Nanobody edits against a Thioclava Hint domain-containing protein

The target was a Hint domain-containing protein from Thioclava.

Target sequence: MEKQAATIVYGLDTAGGAQGVRSAEMVSAVAGIAQGAQIRTLEGDLPIEYLGPGDRIVTRSGMRVLRAVSVQQADRDVLCVTAGSIGHGRPQGPLYVGARTRLRVSGWRAEALYGAAEAEIEAARLCDGTLVQAVSGRSIYLYMLHFDAPETVFAEGVEVAAATVDQPAERA

Starting nanobody, numbered sequentially along the chain: DVQLQESGGGLVQAGGSLRLSCAASGSVSSFDSMGWWRQAPGKEREFVARIMNGGHTVLADSVKGRFTISIDSAENTLALQMNRLKPEDTAVYYCFASRTEKYWGQGTQVTVSS

The two are predicted to dock like this:
Amino acid sequence: MEKQAATIVYGLDTAGGAQGVRSAEMVSAVAGIAQGAQIRTLEGDLPIEYLGPGDRIVTRSGMRVLRAVSVQQADRDVLCVTAGSIGHGRPQGPLYVGARTRLRVSGWRAEALYGAAEAEIEAARLCDGTLVQAVSGRSIYLYMLHFDAPETVFAEGVEVAAATVDQPAERA
Amino acid sequence: DVQLQESGGGLVQAGGSLRLSCAASGSVSSFDSMGWWRQAPGKEREFVARIMNGGHTVLADSVKGRFTISIDSAENTLALQMNRLKPEDTAVYYCFASRTEKYWGQGTQVTVSS
């Protein structure tokens, strides 16, 4: 049995008031966007750690209000998507994500993997050991952004699936 | 319908300190987060600091180690303690508070002379 660090959830309030900490037992693979990643917002591109509930985030569906943020510390199952490695200058800078994080890809990668013009795939499926590679020996804070409906945010210009408020943080 | 009012700005010499306050018309504990942005002349607004309900804080890299953000529950105010001020900290500082909507104050001028 292996324990992971507690996931802290901001913005999901309950009557009678546990705040800011929710202990979760996690599956072995994690999802989320690492601290430092530039997220497109109506206030401009901001590091993900600057964001909180109420912020106005640019999504593939238009502007959406961020409902919650979950944060966990991960020491495995993190990948680096190197700058420019997935085409069209994307990501704009190195993008660190949990292995289960879903990215929207297009062009030859979507065609090759799924026979489609674009597809949403887990980052682990992109791992090739060079352009997309595992990170080890480091502890990294991973953030998940939560909305009322399924949304796709822009992290370093890469389209990344967010979570919903209906999805328990312990599954991340 | 939420009113935010900043205070505590002013003129200070480089290396000095100021403490900004932000008063809210409702309880500060009713927000998911509160924080500060600033805008220098001729520049875009930039994030300074955020404190979340429950006490977790985030500071911009440019102010880490020098600024501290806190909630004063007794006074029902958000505070920004600014130490070791530099001329590049000169800006109008705006308080914000957020829950389902984000609310802004009118701003307070901080001027740091060399």

All structures and changes in binding described here were computed, not measured.

Round 1. H56N seemed to diminish predicted affinity. In the starting design, His56 in the binder's CDR2 loop lay against target Tyr10. The variant could not be placed confidently on the target, so its contacts were unknown, but a small amide may have been a poor substitute for the histidine ring.

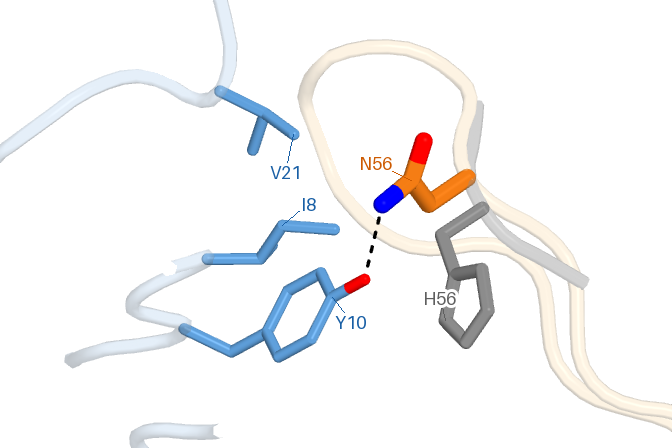
H56N beside target Ile8, Tyr10 and Val21, with the old side chain gray, the new one orange and target residues blue. Here and below, any dashes link polar atoms that lie close in one sampled model; the text counts only contacts that most of the models share.

Round 2. The starting binder was modified through R50V, and its predicted affinity fell. Binder Arg50, in CDR2, had formed a salt bridge with target Asp55 and a hydrogen bond to the backbone of target Tyr50. Valine's short, nonpolar side chain can make neither, and no reliable binding geometry emerged.

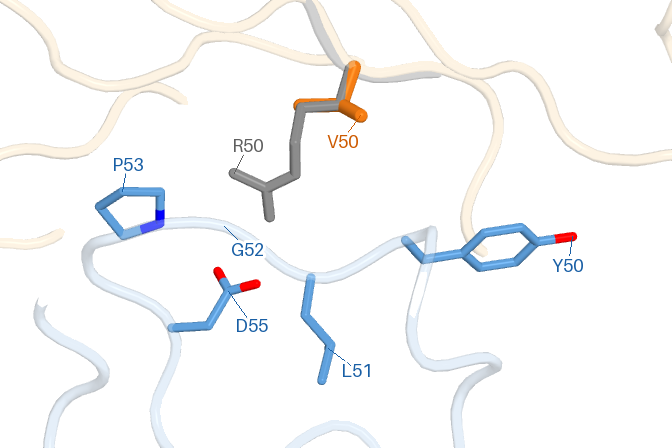
R50V laid onto the earlier pose, with target Tyr50 to Pro53 and Asp55.

Round 3. The expected effect of S33I on affinity was detrimental. Ser33, in the binder's CDR1, had only grazed target Pro53, and the variant's placement was uncertain. So light a contact did not explain the loss, although a bulky, branched side chain may have lacked room there.

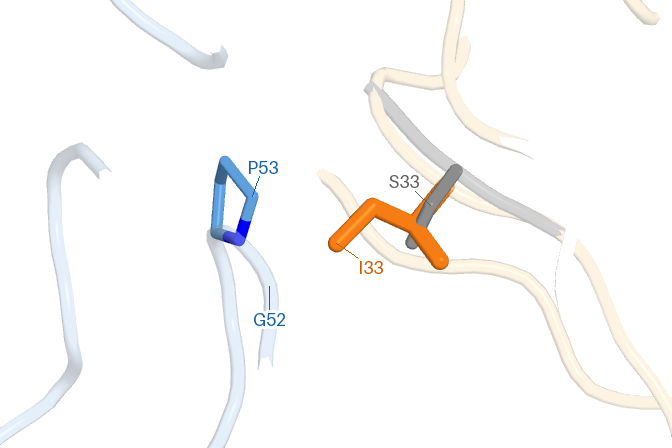
S33I laid onto the earlier pose, with target Gly52 and Pro53.

Round 4. R50Y appeared to weaken predicted binding. Tyrosine is large and can donate a hydrogen bond, but it lacks the positive charge that had paired binder Arg50 with target Asp55. No dependable complex was obtained, which suggested that bulk and a polar tip could not replace arginine.

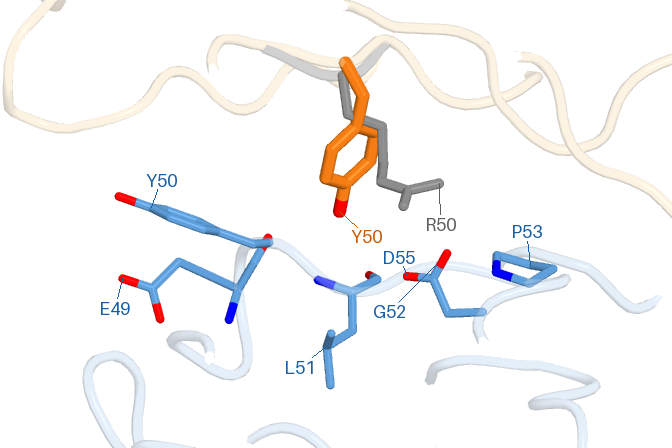
R50Y laid onto the earlier pose, with target Glu49 to Pro53 and Asp55.

Round 5. With R50N, the binder's computed affinity fell, and the starting nanobody remained the best design so far. The variant had no well-defined position on the target. Asparagine is neutral and was probably too short to reach the target Tyr50 backbone and Asp55 as arginine had.

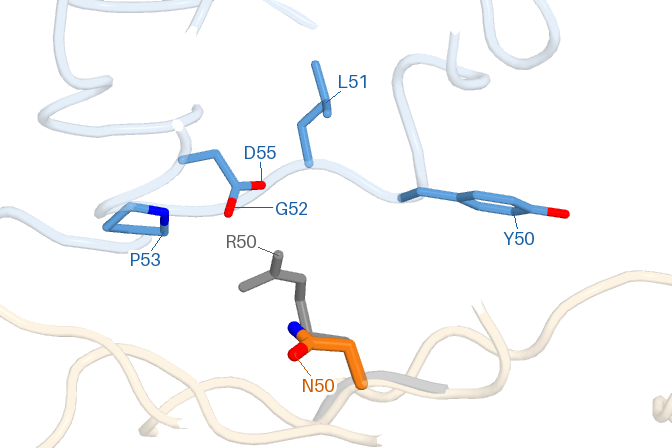
R50N laid onto the earlier pose, with target Tyr50 to Pro53 and Asp55.

Round 6. The predicted effect of S30L on affinity was beneficial, and the edit was carried forward. Binder Ser30, in CDR1, had made no consistent contact, whereas leucine brushed target Gly16. Elsewhere, binder Asp32 gained packing against target Gly11, and binder Arg50 against target Gly52. The benefit may therefore have come from closer seating of the binder as much as from leucine itself.

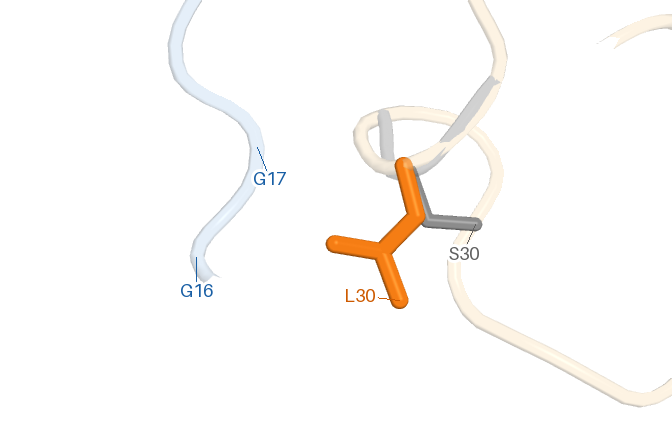
S30L near target Gly16 and Gly17, with the old binder laid onto the new pose.

Round 7. G54D seemed to enhance predicted affinity greatly, making S30L+G54D the best design so far. Binder Gly54, in CDR2, had no lasting contact with the target. Aspartate both hydrogen-bonded to target Tyr10 and rested against it, while binder His56 lost its packing on that residue. A carboxylate is a good acceptor for a tyrosine hydroxyl, and the new bond plausibly outweighed the lost contact.

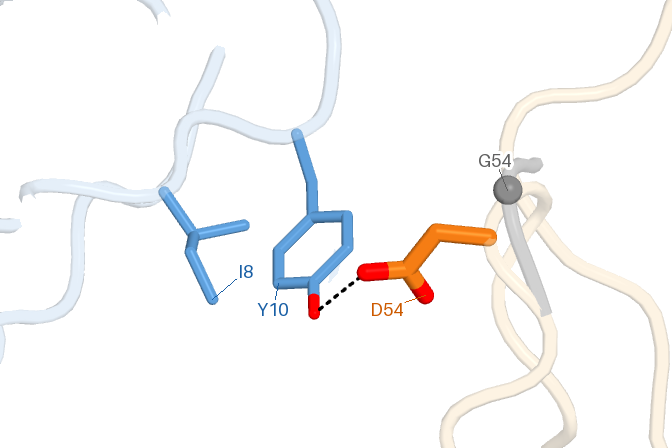
G54D with target Ile8 and Tyr10.

Round 8. The binder was altered through D54M, and its modelled affinity fell sharply. Methionine kept neither the hydrogen bond nor the packing that binder Asp54 had made with target Tyr10, and it found no other stable partner. A flexible, nonpolar chain apparently offered little here, and aspartate was retained.

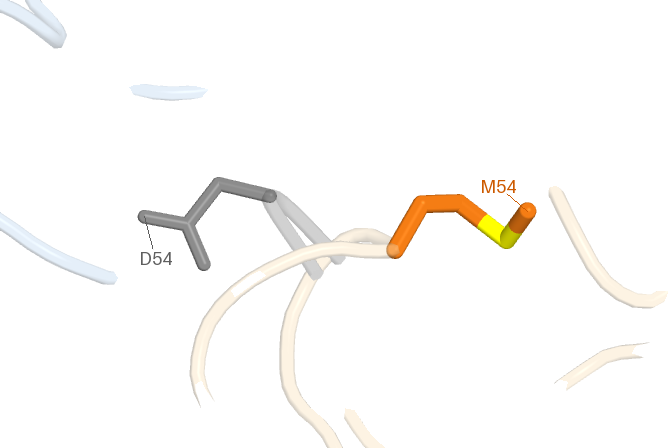
D54M with the old binder laid onto the new pose and no target residue close enough to draw.

Round 9. The computed effect of L59A on affinity was beneficial, and the edit joined S30L+G54D. At this CDR2 position of the binder, leucine and alanine alike made only glancing contact with target Tyr50. The contacts did not account for the gain.

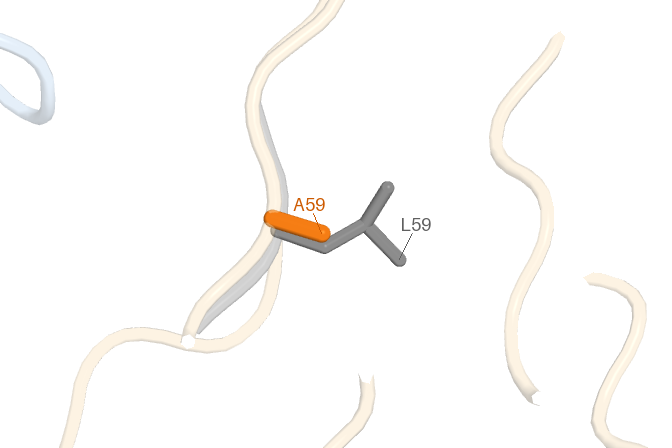
L59A, with no target residue near enough to be shown.

Round 10. R50L seemed to diminish predicted affinity severely relative to S30L+G54D+L59A. Binder Arg50 had been packing against target Gly52 as well as bonding to the target Tyr50 backbone and Asp55. Leucine could in principle supply packing but neither polar interaction, and the variant could not be positioned reliably. As with valine, tyrosine and asparagine, the likely deficit was a long, positively charged side chain.

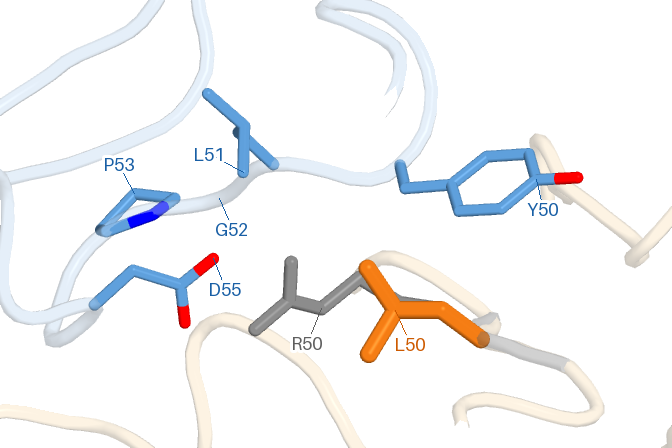
R50L laid onto the earlier pose, with target Tyr50 to Pro53 and Asp55.

Round 11. When D32V was introduced, predicted affinity dropped steeply, and the edit was discarded. Binder Asp32, in CDR1, had lain against target Gly11 and Pro53. Valine kept both contacts and added target Tyr10, while binder Arg50 gained a hydrogen bond to the backbone of target Leu51. These added contacts left the loss unexplained; aspartate's charge or its influence on loop shape may have mattered.

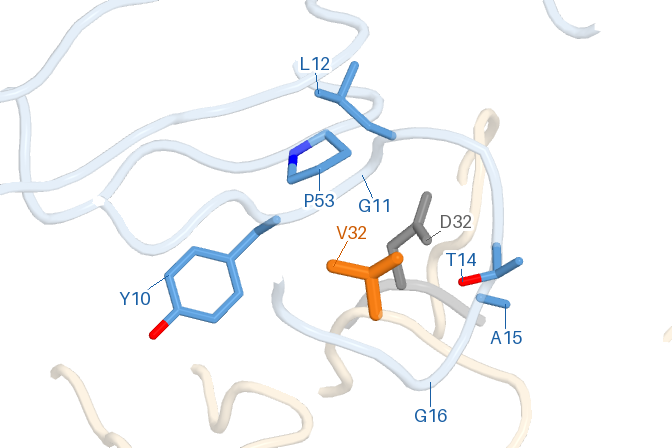
D32V among target Tyr10 to Leu12, Thr14 to Gly16 and Pro53.

Round 12. The expected effect of D54N on affinity was strongly detrimental. Asparagine still sat against target Tyr10 but lacked the hydrogen bond made by binder Asp54, which was kept. Because the two side chains are nearly the same size, this comparison pointed to the charged carboxylate and its hydrogen bond as the source of aspartate's advantage.

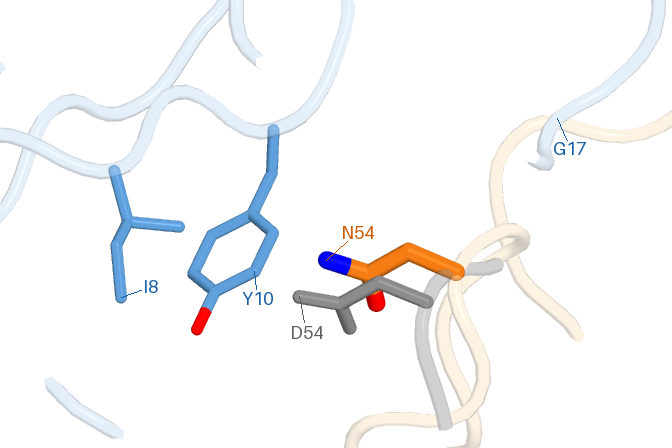
D54N with target Ile8, Tyr10 and Gly17.

Round 13. M52F appeared to enhance predicted affinity and was added to the best design so far. Binder Met52, in CDR2, had packed against target Tyr10. Phenylalanine preserved that contact and also reached target Leu51. Its broad, rigid ring probably covered the nonpolar surface of these two residues better than methionine's flexible chain.

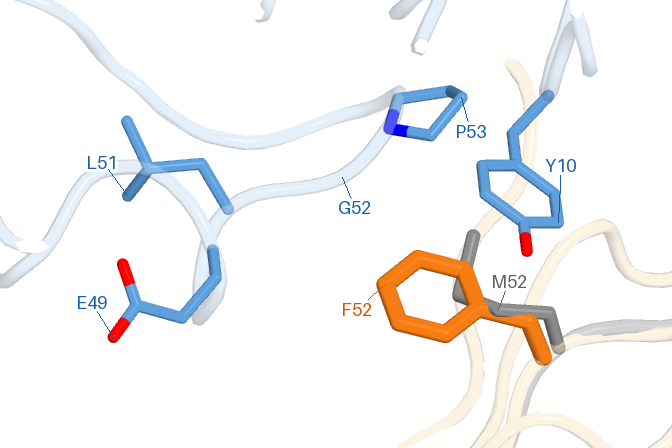
M52F with target Tyr10, Glu49 and Leu51 to Pro53.

Round 14. The binder was modified through F52L, and its computed affinity fell by a wide margin. Binder Phe52 had spanned target Tyr10 and Leu51, whereas the leucine variant gave no trustworthy pose. Hydrophobicity alone thus seemed insufficient: leucine may have lacked the reach of both methionine and phenylalanine. Phenylalanine stayed.

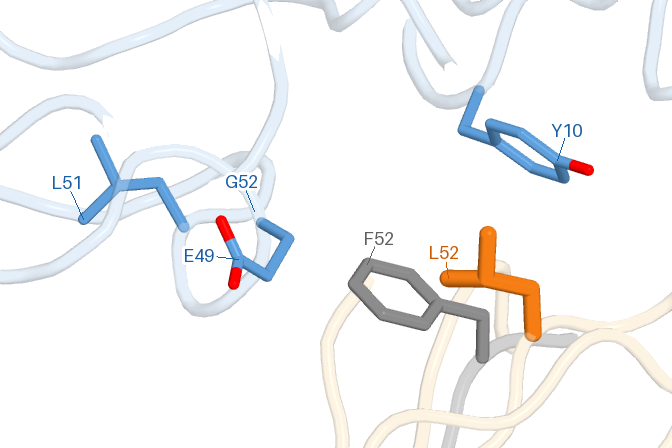
F52L with target Tyr10, Glu49, Leu51 and Gly52.

Round 15. The predicted effect of D54F on affinity was detrimental, and the edit was not kept. Phenylalanine lay against target Ile8 and Tyr10 but gave up the hydrogen bond of binder Asp54. Binder Phe52 also gained contact with target Gly52, while binder Val58 lost contact with target Glu49. The extra packing apparently did not make up for the bond, which methionine and asparagine had also lacked.

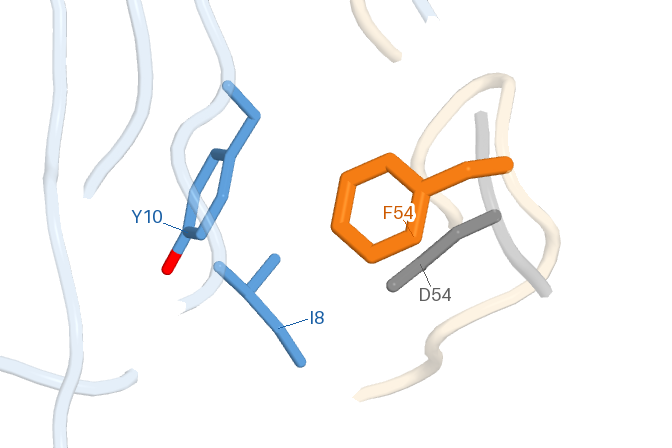
D54F with target Ile8 and Tyr10.

The best design overall was S30L+M52F+G54D+L59A. It was predicted to bind far better than the starting nanobody, and its interface was modelled with confidence.

Final sequence: DVQLQESGGGLVQAGGSLRLSCAASGSVSLFDSMGWWRQAPGKEREFVARIFNDGHTVAADSVKGRFTISIDSAENTLALQMNRLKPEDTAVYYCFASRTEKYWGQGTQVTVSS

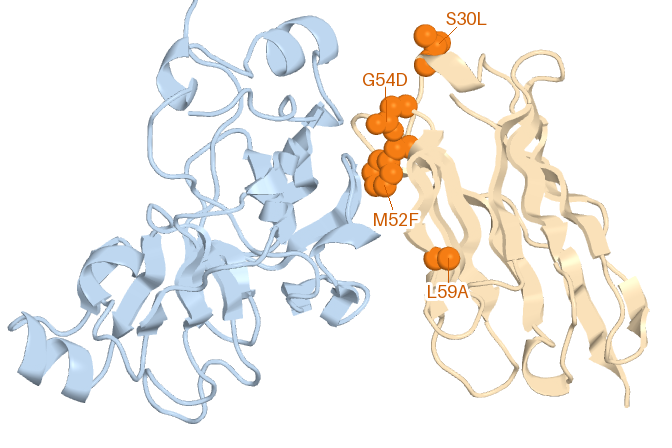
The whole final complex, with the target pale blue, the binder pale orange and the side chains of S30L+M52F+G54D+L59A as orange spheres.

Taken together, the predictions favored a binder whose CDR2 engaged both target Tyr10 and the target stretch from Glu49 to Asp55. At binder position 50 they favored arginine, whose length and charge suited target Asp55 and the Tyr50 backbone. At position 54 they favored aspartate, the only residue tried there that hydrogen-bonded to target Tyr10, and at position 52 an aromatic ring that reached both target Tyr10 and Leu51. Binder Leu30 and Ala59 were also preferred, although neither made substantial contact itself.

Several positions that were never edited completed the modelled interface, so their best side chains remained untested. Binder Trp37 packed against target Glu43 and Leu46, binder Phe47 against target Tyr50, and binder Val58 against target Glu49 and Tyr50. In the binder's CDR3, Ser98 and the backbone of Arg99 hydrogen-bonded to the target backbone at Pro53 and Gly54, respectively, and Lys102 formed another salt bridge with target Asp55.

In the binder, the predictions disfavored neutral replacements for Arg50 or Asp54, leucine at position 52, valine for Asp32, isoleucine for Ser33 and, at least in the starting design, asparagine for His56. Added nonpolar contact was favored where the existing charged side chains were preserved, and disfavored where it came at their expense.